Shaping a nanobody against acyl carrier protein

The target is a bacterial acyl carrier protein.

Target sequence: MTTLSRDQVREMMGEVLAAQGKELPANDDAQLSEIGFRSLDFSELALRVEDELDTELNFDAPGLRSIETVGDVLTFIDQLQQAS

Starting nanobody, numbered sequentially along the chain: QVQLVESGGGPVEAGGSLRLSCAASGRTYSYIALAWFRQAPGKEREFLSVLKRILGTTSIADSVKGRFTMSRDPAKITVYLQMNGLKPEDTAVYYCAALRVSRGREPGSTEDYDDWGQGTQVTVSS

Folding the sequences together gives this model.
């Protein structure tokens, strides 16, 4: 029953950006395109989440294509953890 | 890069205990877990334990379960390996290593660890 909280996933998201010298704003409405969080960064986050949980998550899920903001990423990851 | 420095090794009598430390510094956001390995003379590196950085969960190799325990300090910059009931076969160089991403591979795969300490010698006399 181990899961990552929204704040823990946000911290991991910020670390993925920090590795590139980029910052994660506090506002969850921030647009991913404007902060430079791209598909490769999402893939890195997904791998870190799966490694932390010691489990695979099904990223072939509804809503993946509608992700535009920081909050959308966090909500998507939370939903994946609840479905597994 | 993450710099890892092990300490706490040394000679100890069989049945004794030691506590090893691994201090991490540098780009500590670049790893997701810290692990302990050991290498006895003439043998391959053997996985002992891993601690995940965010959740703090640990996994211990069956060969040392019940005798070795991995933990970290409250500041999360130092991890420890508490070794109890030491035996001559525990004699080895003990290494700390940092895992960046392993994507479902077994935690004992040395290929997944990007940064290693120089090791600390543990010698258990009978």
């Amino acid at each position: 029953m181990t899961t990552l909280s929204r704040d823990q996933v946000r911290e991991m998201m910020g670390e993925v950006l920090a590795a590139q010298g980029k910052e994660l704003p506090a506002n969850d409405d921030a647009q991913l395109s404007e902060i430079g969080f791209r598909s490769l960064d999402f893939s890195e986050l997904a791998l870190r989440v799966e490694d932390e949980l010691d489990t695979e998550l099904n990223f072939d899920a509804p809503g993946l294509r509608s992700i535009e903001t920081v909050g959308d990423v966090l909500t998507f990851i939370d939903q994946l953890q609840q479905a597994s | 890069q993450v710099q890892l420095v092990e300490s706490g090794g040394g000679p100890v009598e069989a049945g004794g205990s030691l506590r090893l430390s691994c201090a991490a510094s540098g780009r500590t956001y670049s790893y997701i877990a810290l692990a302990w390995f050991r290498q006895a003379p003439g043998k391959e590196r053997e996985f002992l334990s891993v601690l995940k950085r965010i959740l703090g969960t640990t996994s211990i190799a069956d060969s040392v379960k019940g005798r070795f325990t991995m933990s970290r300090d409250p500041a999360k910059i130092t991890v420890y390996l508490q070794m109890n009931g030491l035996k001559p076969e525990d004699t080895a160089v003990y290494y700390c290593a940092a895992l960046r991403v392993s994507r479902g591979r077994e935690p004992g795969s040395t290929e997944d660890y990007d940064d290693w300490g120089q090791g600390t010698q543990v010698t258990v006399s009978s």

All structures and binding changes here are predictions from a computational model, not measurements.

What happens when the binder's Tyr29 changes to Gly and Arg103 to Tyr?

Result: The variant is inferior by the score, and the model cannot place it reliably. Tyr29, in CDR1, lies against target Glu15, Ala18 and Ala19, while Arg103, in CDR3, has no steady contact. Losing the ring may be the cost, but the two replacements cannot be separated.

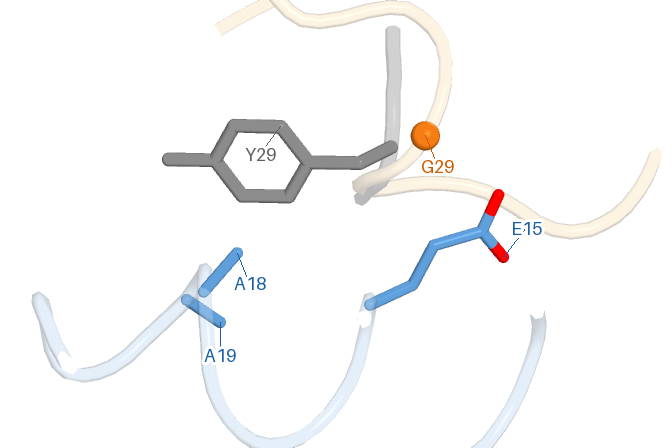
Tyr29 to Gly beside target Glu15, Ala18 and Ala19, with the old side chain gray, the new residue orange and target residues blue. In every panel, a dashed line is a polar contact in that particular model; some don't hold up in repeat predictions, and the text doesn't count them.

How does the binder fare with Ile54 to Trp and Ser102 to Glu?

Result: The modelled interaction gets weaker, and the pose becomes uncertain. Ile54, in CDR2, nestles against target Gln8, Met12 and Glu52, and Ser102, in CDR3, hydrogen bonds to target Asp51. Tryptophan may crowd the first site, and glutamate may repel the aspartate at the second.

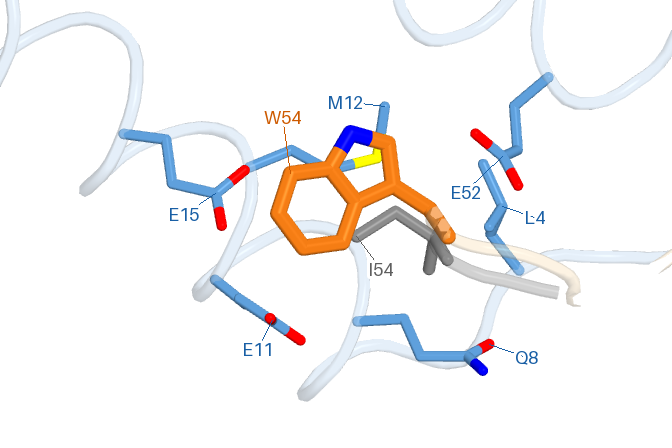
Ile54 to Trp, laid onto the parent pose, near target Gln8, Met12 and Glu52.

Does Val101 to Ile, in CDR3, make a difference?

Result: The score is essentially unchanged, so the parent sequence keeps valine. Valine touches target Leu47, whereas the larger isoleucine finds no lasting contact.

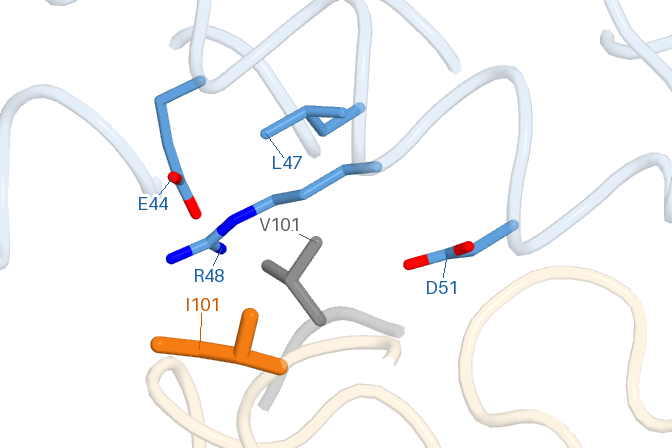
Val101 to Ile near target Glu44, Leu47, Arg48 and Asp51.

What does Ser102 to Gly do?

Result: It is predicted to stabilize the complex, and this variant becomes the parent sequence. Serine's side-chain contacts with target Asp51 go, but the backbone hydrogen bond stays, and binder Val101 now meets target Arg48. Glycine's small size and flexibility may let the loop settle better against the helix.

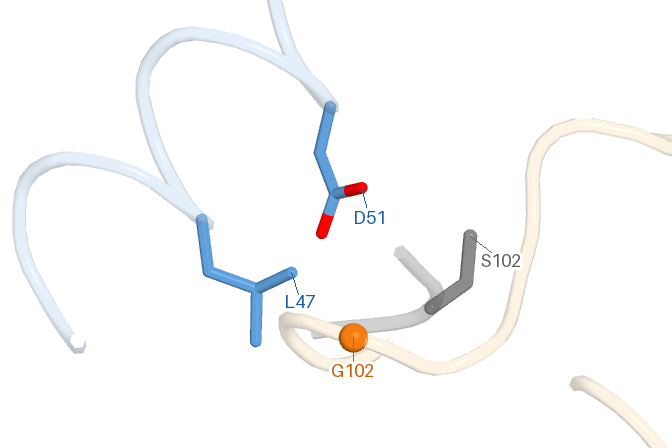
Ser102 to Gly beside target Leu47 and Asp51.

What follows from Ser109 to Pro, farther along CDR3?

Result: The modelled interaction weakens, with no dependable pose. Ser109 has no steady partner on the target, so contacts do not explain this. Proline may restrict the loop's shape.

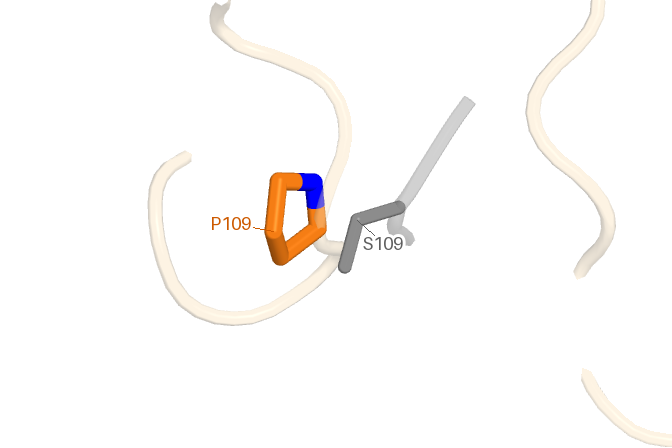
Ser109 to Pro, with no target residue close enough to draw.

How do Ile54 to Glu and Leu55 to Arg affect the complex?

Result: They are predicted to destabilize it greatly, leaving the pose unresolved. Between them, the parent residues cover target Leu4, Gln8, Met12 and Glu52, and both backbones hydrogen bond to that glutamate. Charged side chains probably suit this partly nonpolar patch poorly.

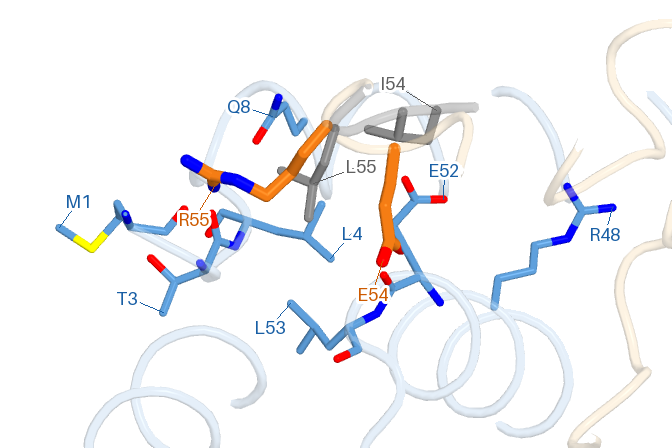
Ile54 to Glu and Leu55 to Arg, laid onto the parent pose, near target Leu4, Gln8 and Glu52.

What about Gly102 to Pro?

Result: By the score this variant is inferior, and its placement is uncertain. Gly102 bonds through its backbone to target Asp51. Proline has no backbone NH and little flexibility, either of which could disturb that arrangement.

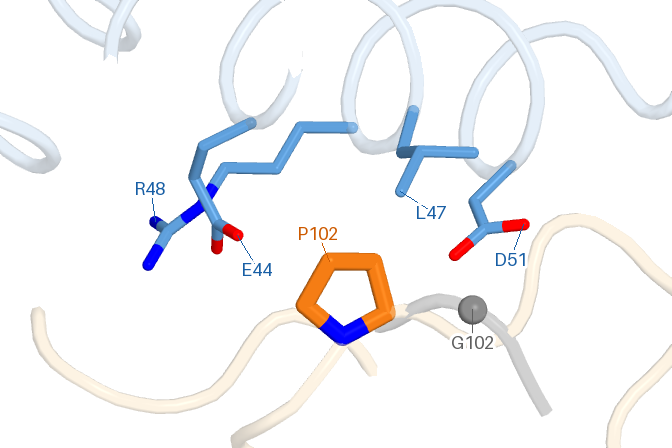
Gly102 to Pro near target Leu47, Arg48 and Asp51.

What comes of Tyr29 to Gln with Lys52 to His?

Result: The modelled interaction gets much weaker, and no reliable pose emerges. In the parent, Tyr29 rests on target Glu15, and Lys52, in CDR2, hydrogen bonds to the backbone of target Asp51. Glutamine offers less packing surface and histidine less reach, so both may contribute.

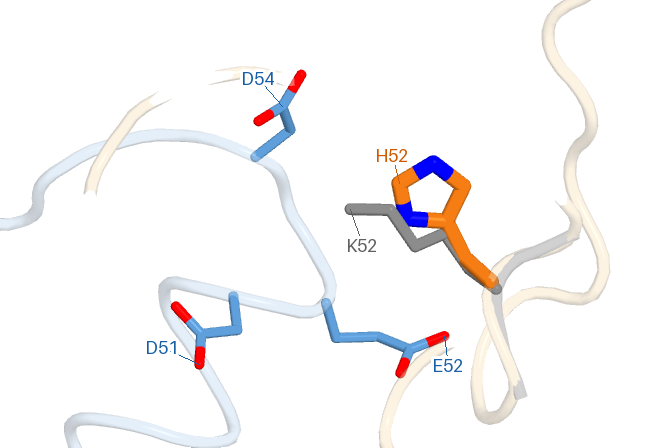
Lys52 to His, laid onto the parent pose, beside target Asp51, Glu52 and Asp54.

How does Ile32 to Leu with Ile54 to Trp compare?

Result: It is far inferior by the score and cannot be placed with confidence. Ile32, in CDR1, touches target Asp51, while Ile54 fits against target Leu4, Gln8, Met12 and Glu52. Both variants with Trp54 fall behind, suggesting excess bulk, though neither tests it alone.

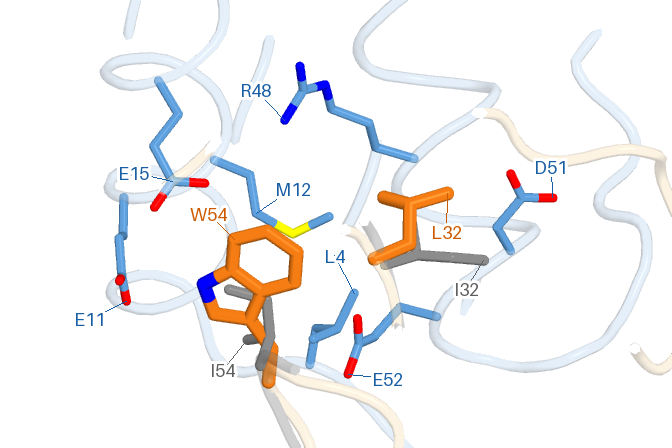
Ile32 to Leu and Ile54 to Trp, laid onto the parent pose, near target Leu4, Met12, Asp51 and Glu52.

What happens with Ile32 to Thr and Leu99 to Val?

Result: The modelled interaction gets much stronger, and both replacements enter the parent sequence. Thr32 still touches target Asp51, now hydrogen bonds to it, and also meets target Arg48. Binder Lys52 and Arg53 gain contacts with target Glu52, and binder Gly104 gains a backbone bond to target Asp51. A small, hydroxyl-bearing residue plausibly suits this charged spot, although Val99, without a steady contact itself, may help indirectly.

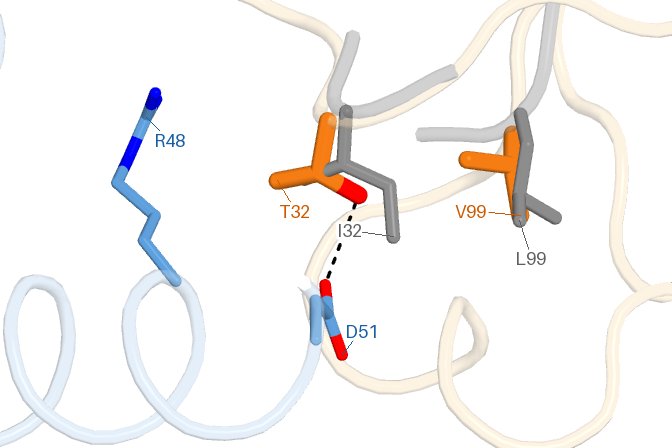
Ile32 to Thr and Leu99 to Val, with target Arg48 and Asp51.

What is the effect of Glu106 to Arg and Asp112 to Ala, both in CDR3?

Result: The variant is superior by the score and becomes the parent sequence. Contacts do not explain it: neither position engages the target steadily before or after, and binder Arg53 loses its backbone bond to target Glu52. A more positive loop may be better attracted to this acidic target.

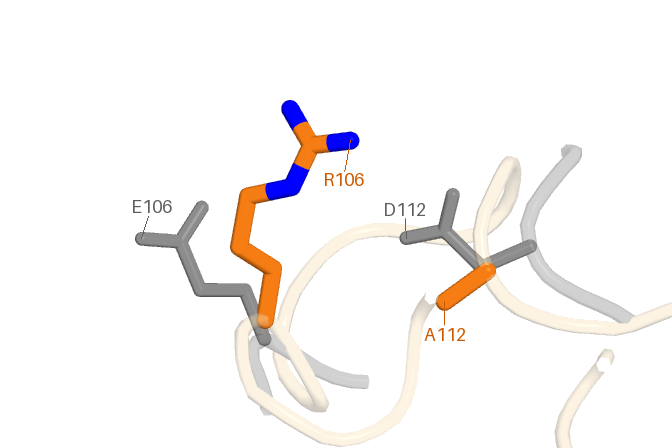
Glu106 to Arg and Asp112 to Ala, with no target residue close enough to draw.

Where do Ser30 to Asp and Gly102 to Asn lead?

Result: The pair is predicted to destabilize the complex sharply. Ser30 grazes target Arg48, whereas Asp30 has no steady contact. Asn102 keeps the backbone bond to target Asp51 and leans on that residue, but binder Thr32 loses its bond there, and both Thr32 and Val101 lose their packing on target Arg48. Asparagine may displace its neighbours, and added negative charge may also hurt.

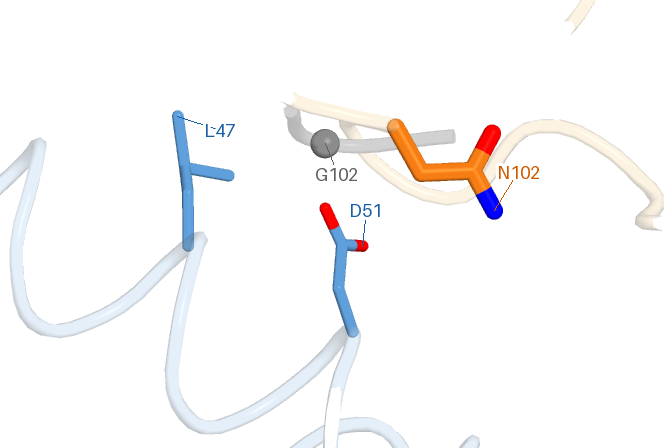
Gly102 to Asn beside target Leu47 and Asp51.

What if Lys52 changes to Trp and Gly104 to Arg?

Result: The modelled interaction becomes far weaker, with no trustworthy pose. Lys52 forms a salt bridge with target Asp54 that tryptophan cannot supply. Gly104 bonds through its backbone to target Asp51, a close approach that arginine might obstruct.

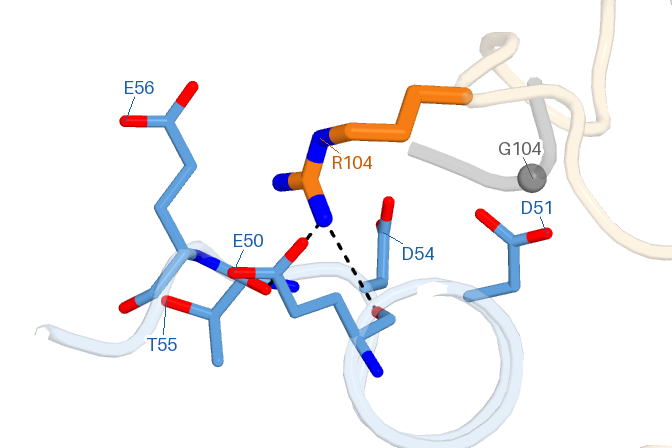
Gly104 to Arg near target Glu50, Asp51, Asp54 and Glu56.

And Lys52 to Tyr with Arg103 to Leu?

Result: The score marks this variant as far inferior, and its pose is uncertain. Tyrosine lacks the charge that pairs with target Asp54, and in this parent the Arg103 backbone bonds to target Asp51. Removing two positive charges probably reduces attraction to this acidic stretch.

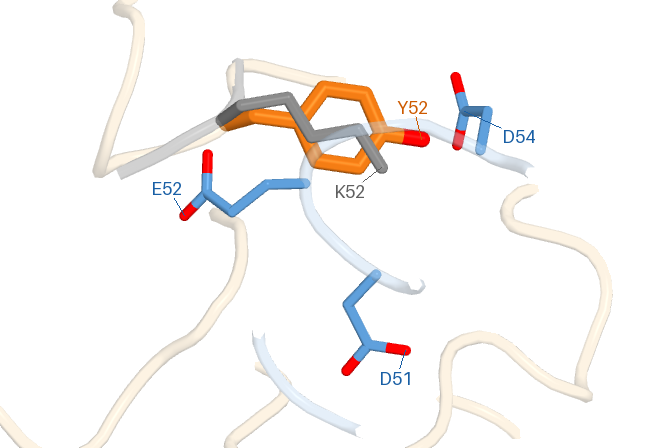
Lys52 to Tyr, laid onto the parent pose, beside target Asp51, Glu52 and Asp54.

How does the complex respond to Arg100 to Tyr and Arg103 to Pro in the binder?

Result: A large destabilization is predicted. Arg100 brushes target Asp51 and Arg103 bonds to it, but neither new residue holds a contact. Binder Gly102 and Gly104 also lose their bonds to that aspartate, and Thr32 leaves target Arg48. Proline may reshape the loop, though lost charge could matter too.

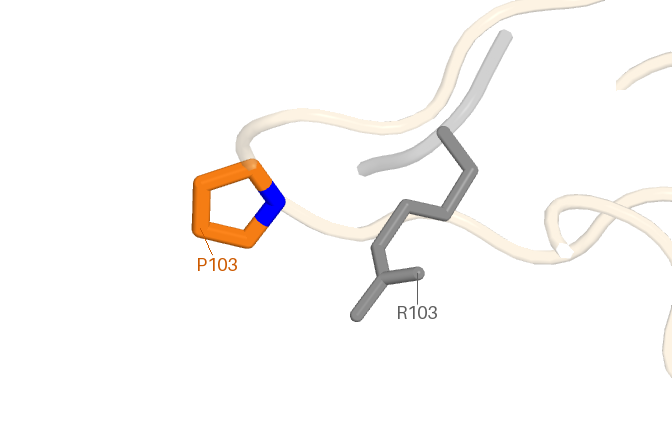
Arg103 to Pro, with the parent laid onto the new pose and no target residue close enough to draw.

What does Arg53 to Trp, in CDR2, do alone?

Result: The modelled interaction gets weaker. Arg53 forms a salt bridge with target Glu15, despite sitting near the like-charged target Arg48, while tryptophan only skims target Glu52. New packing of binder Tyr29 on target Ala18 and binder Ile54 on target Glu11 apparently does not repay the lost bridge.

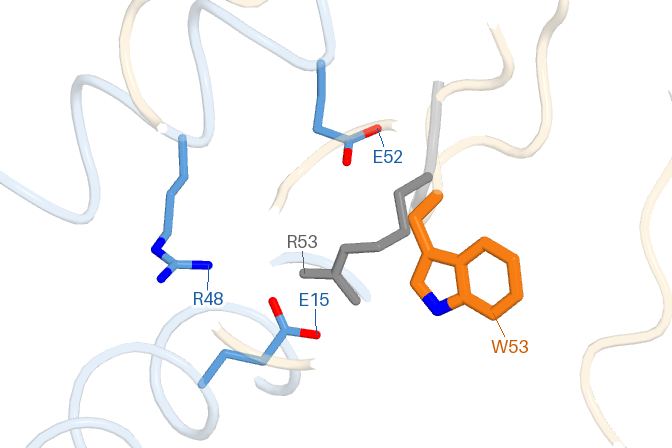
Arg53 to Trp near target Glu15, Arg48 and Glu52.

What about Arg103 to Phe with Arg105 to Gly?

Result: This variant is far inferior by the score. Arg105 lies along target Glu50, Asp54, Thr55 and Glu56, forming a salt bridge with the last, whereas glycine hardly reaches target Asp54. Phe103 retains only a glancing contact with target Asp51 in place of a backbone bond. These losses likely outweigh binder Tyr29's added contact with target Ala18.

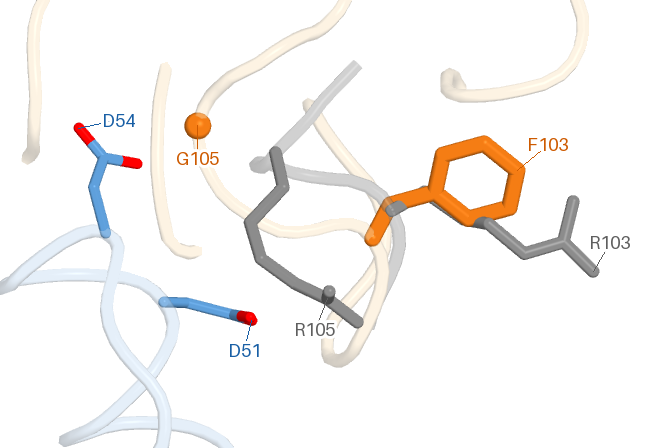
Arg103 to Phe and Arg105 to Gly near target Asp51 and Asp54, with the parent laid onto the new pose.

How do Ile54 to Phe and Thr57 to Val fare in CDR2?

Result: They are predicted to destabilize the complex. Phe54 keeps the backbone bonds to target Gln8 and Glu52 but exchanges contact with target Leu4 for Glu11, and Val57 loses threonine's contact with target Thr2. Poorer packing near the target's N terminus may be responsible, even though binder Arg53 regains its backbone bond to target Glu52.

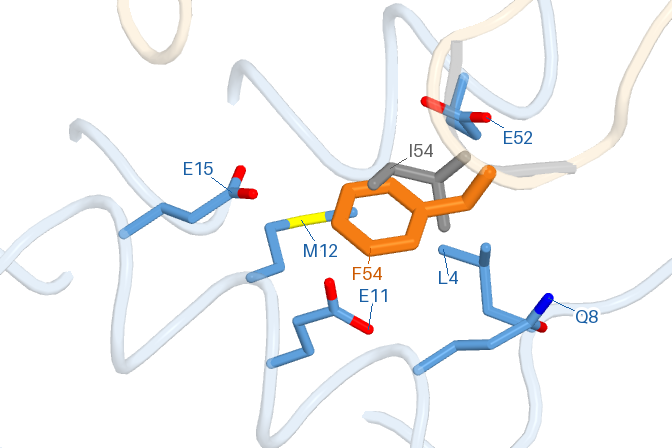
Ile54 to Phe among target Leu4, Gln8, Glu11, Met12 and Glu52.

What comes of Thr32 to Glu with Gly102 to Pro?

Result: The modelled interaction weakens greatly, and the binder shifts position. Thr32's hydrogen bond to target Asp51 gives way to a glutamate near target Glu15, where repulsion is likely. Pro102 touches target Arg48 and Asp51 without glycine's backbone bond. Binder Lys52 switches its salt bridge from target Asp54 to Asp51, and binder Tyr29 lets go of target Glu15 and Arg48.

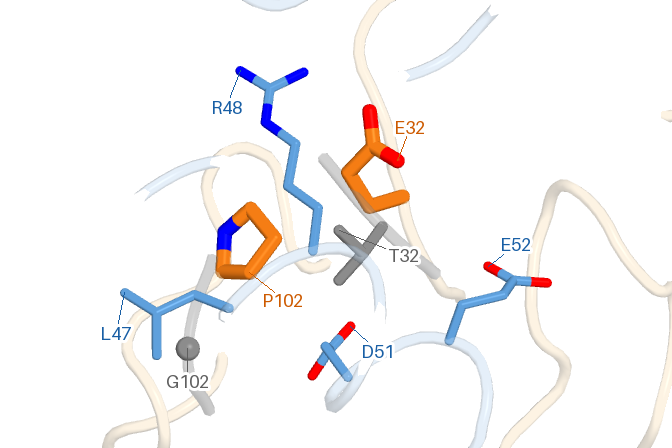
Thr32 to Glu and Gly102 to Pro near target Leu47, Arg48, Asp51 and Glu52.

The best design carries Ile32 to Thr, Leu99 to Val, Ser102 to Gly, Glu106 to Arg and Asp112 to Ala. It is far superior to the start by the score, and its interface is predicted with confidence.

Final sequence: QVQLVESGGGPVEAGGSLRLSCAASGRTYSYTALAWFRQAPGKEREFLSVLKRILGTTSIADSVKGRFTMSRDPAKITVYLQMNGLKPEDTAVYYCAAVRVGRGRRPGSTEAYDDWGQGTQVTVSS

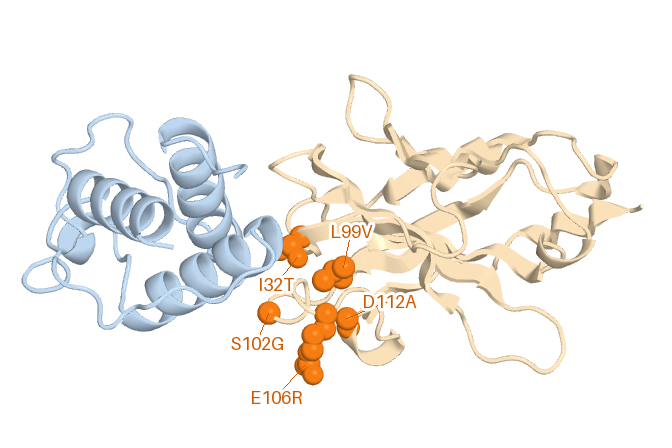
The final complex, with the target pale blue, the binder pale orange and side chains that differ from the start as orange spheres.

The predictions favor a binder that surrounds target Asp51 with hydrogen bonds, from a small polar residue at binder position 32 and from the backbone of positions 102 to 104, with glycine at 102. They also favor positive side chains facing the target's acids: binder Lys52, Arg53 and Arg105 pair with target Asp54, Glu15 and Glu56, respectively. Aliphatic residues at binder positions 54 and 55 cover the patch around target Leu4 and Met12, and binder Tyr29 lays its ring against target Glu15 and Ala19.

The predictions disfavor proline at binder positions 102 and 109, and trading Arg53's charge for an aromatic ring. On the less certain evidence of paired replacements, they also discourage adding acidic residues at the interface, removing its other positive charges or the ring at 29, and putting aromatic bulk at 54.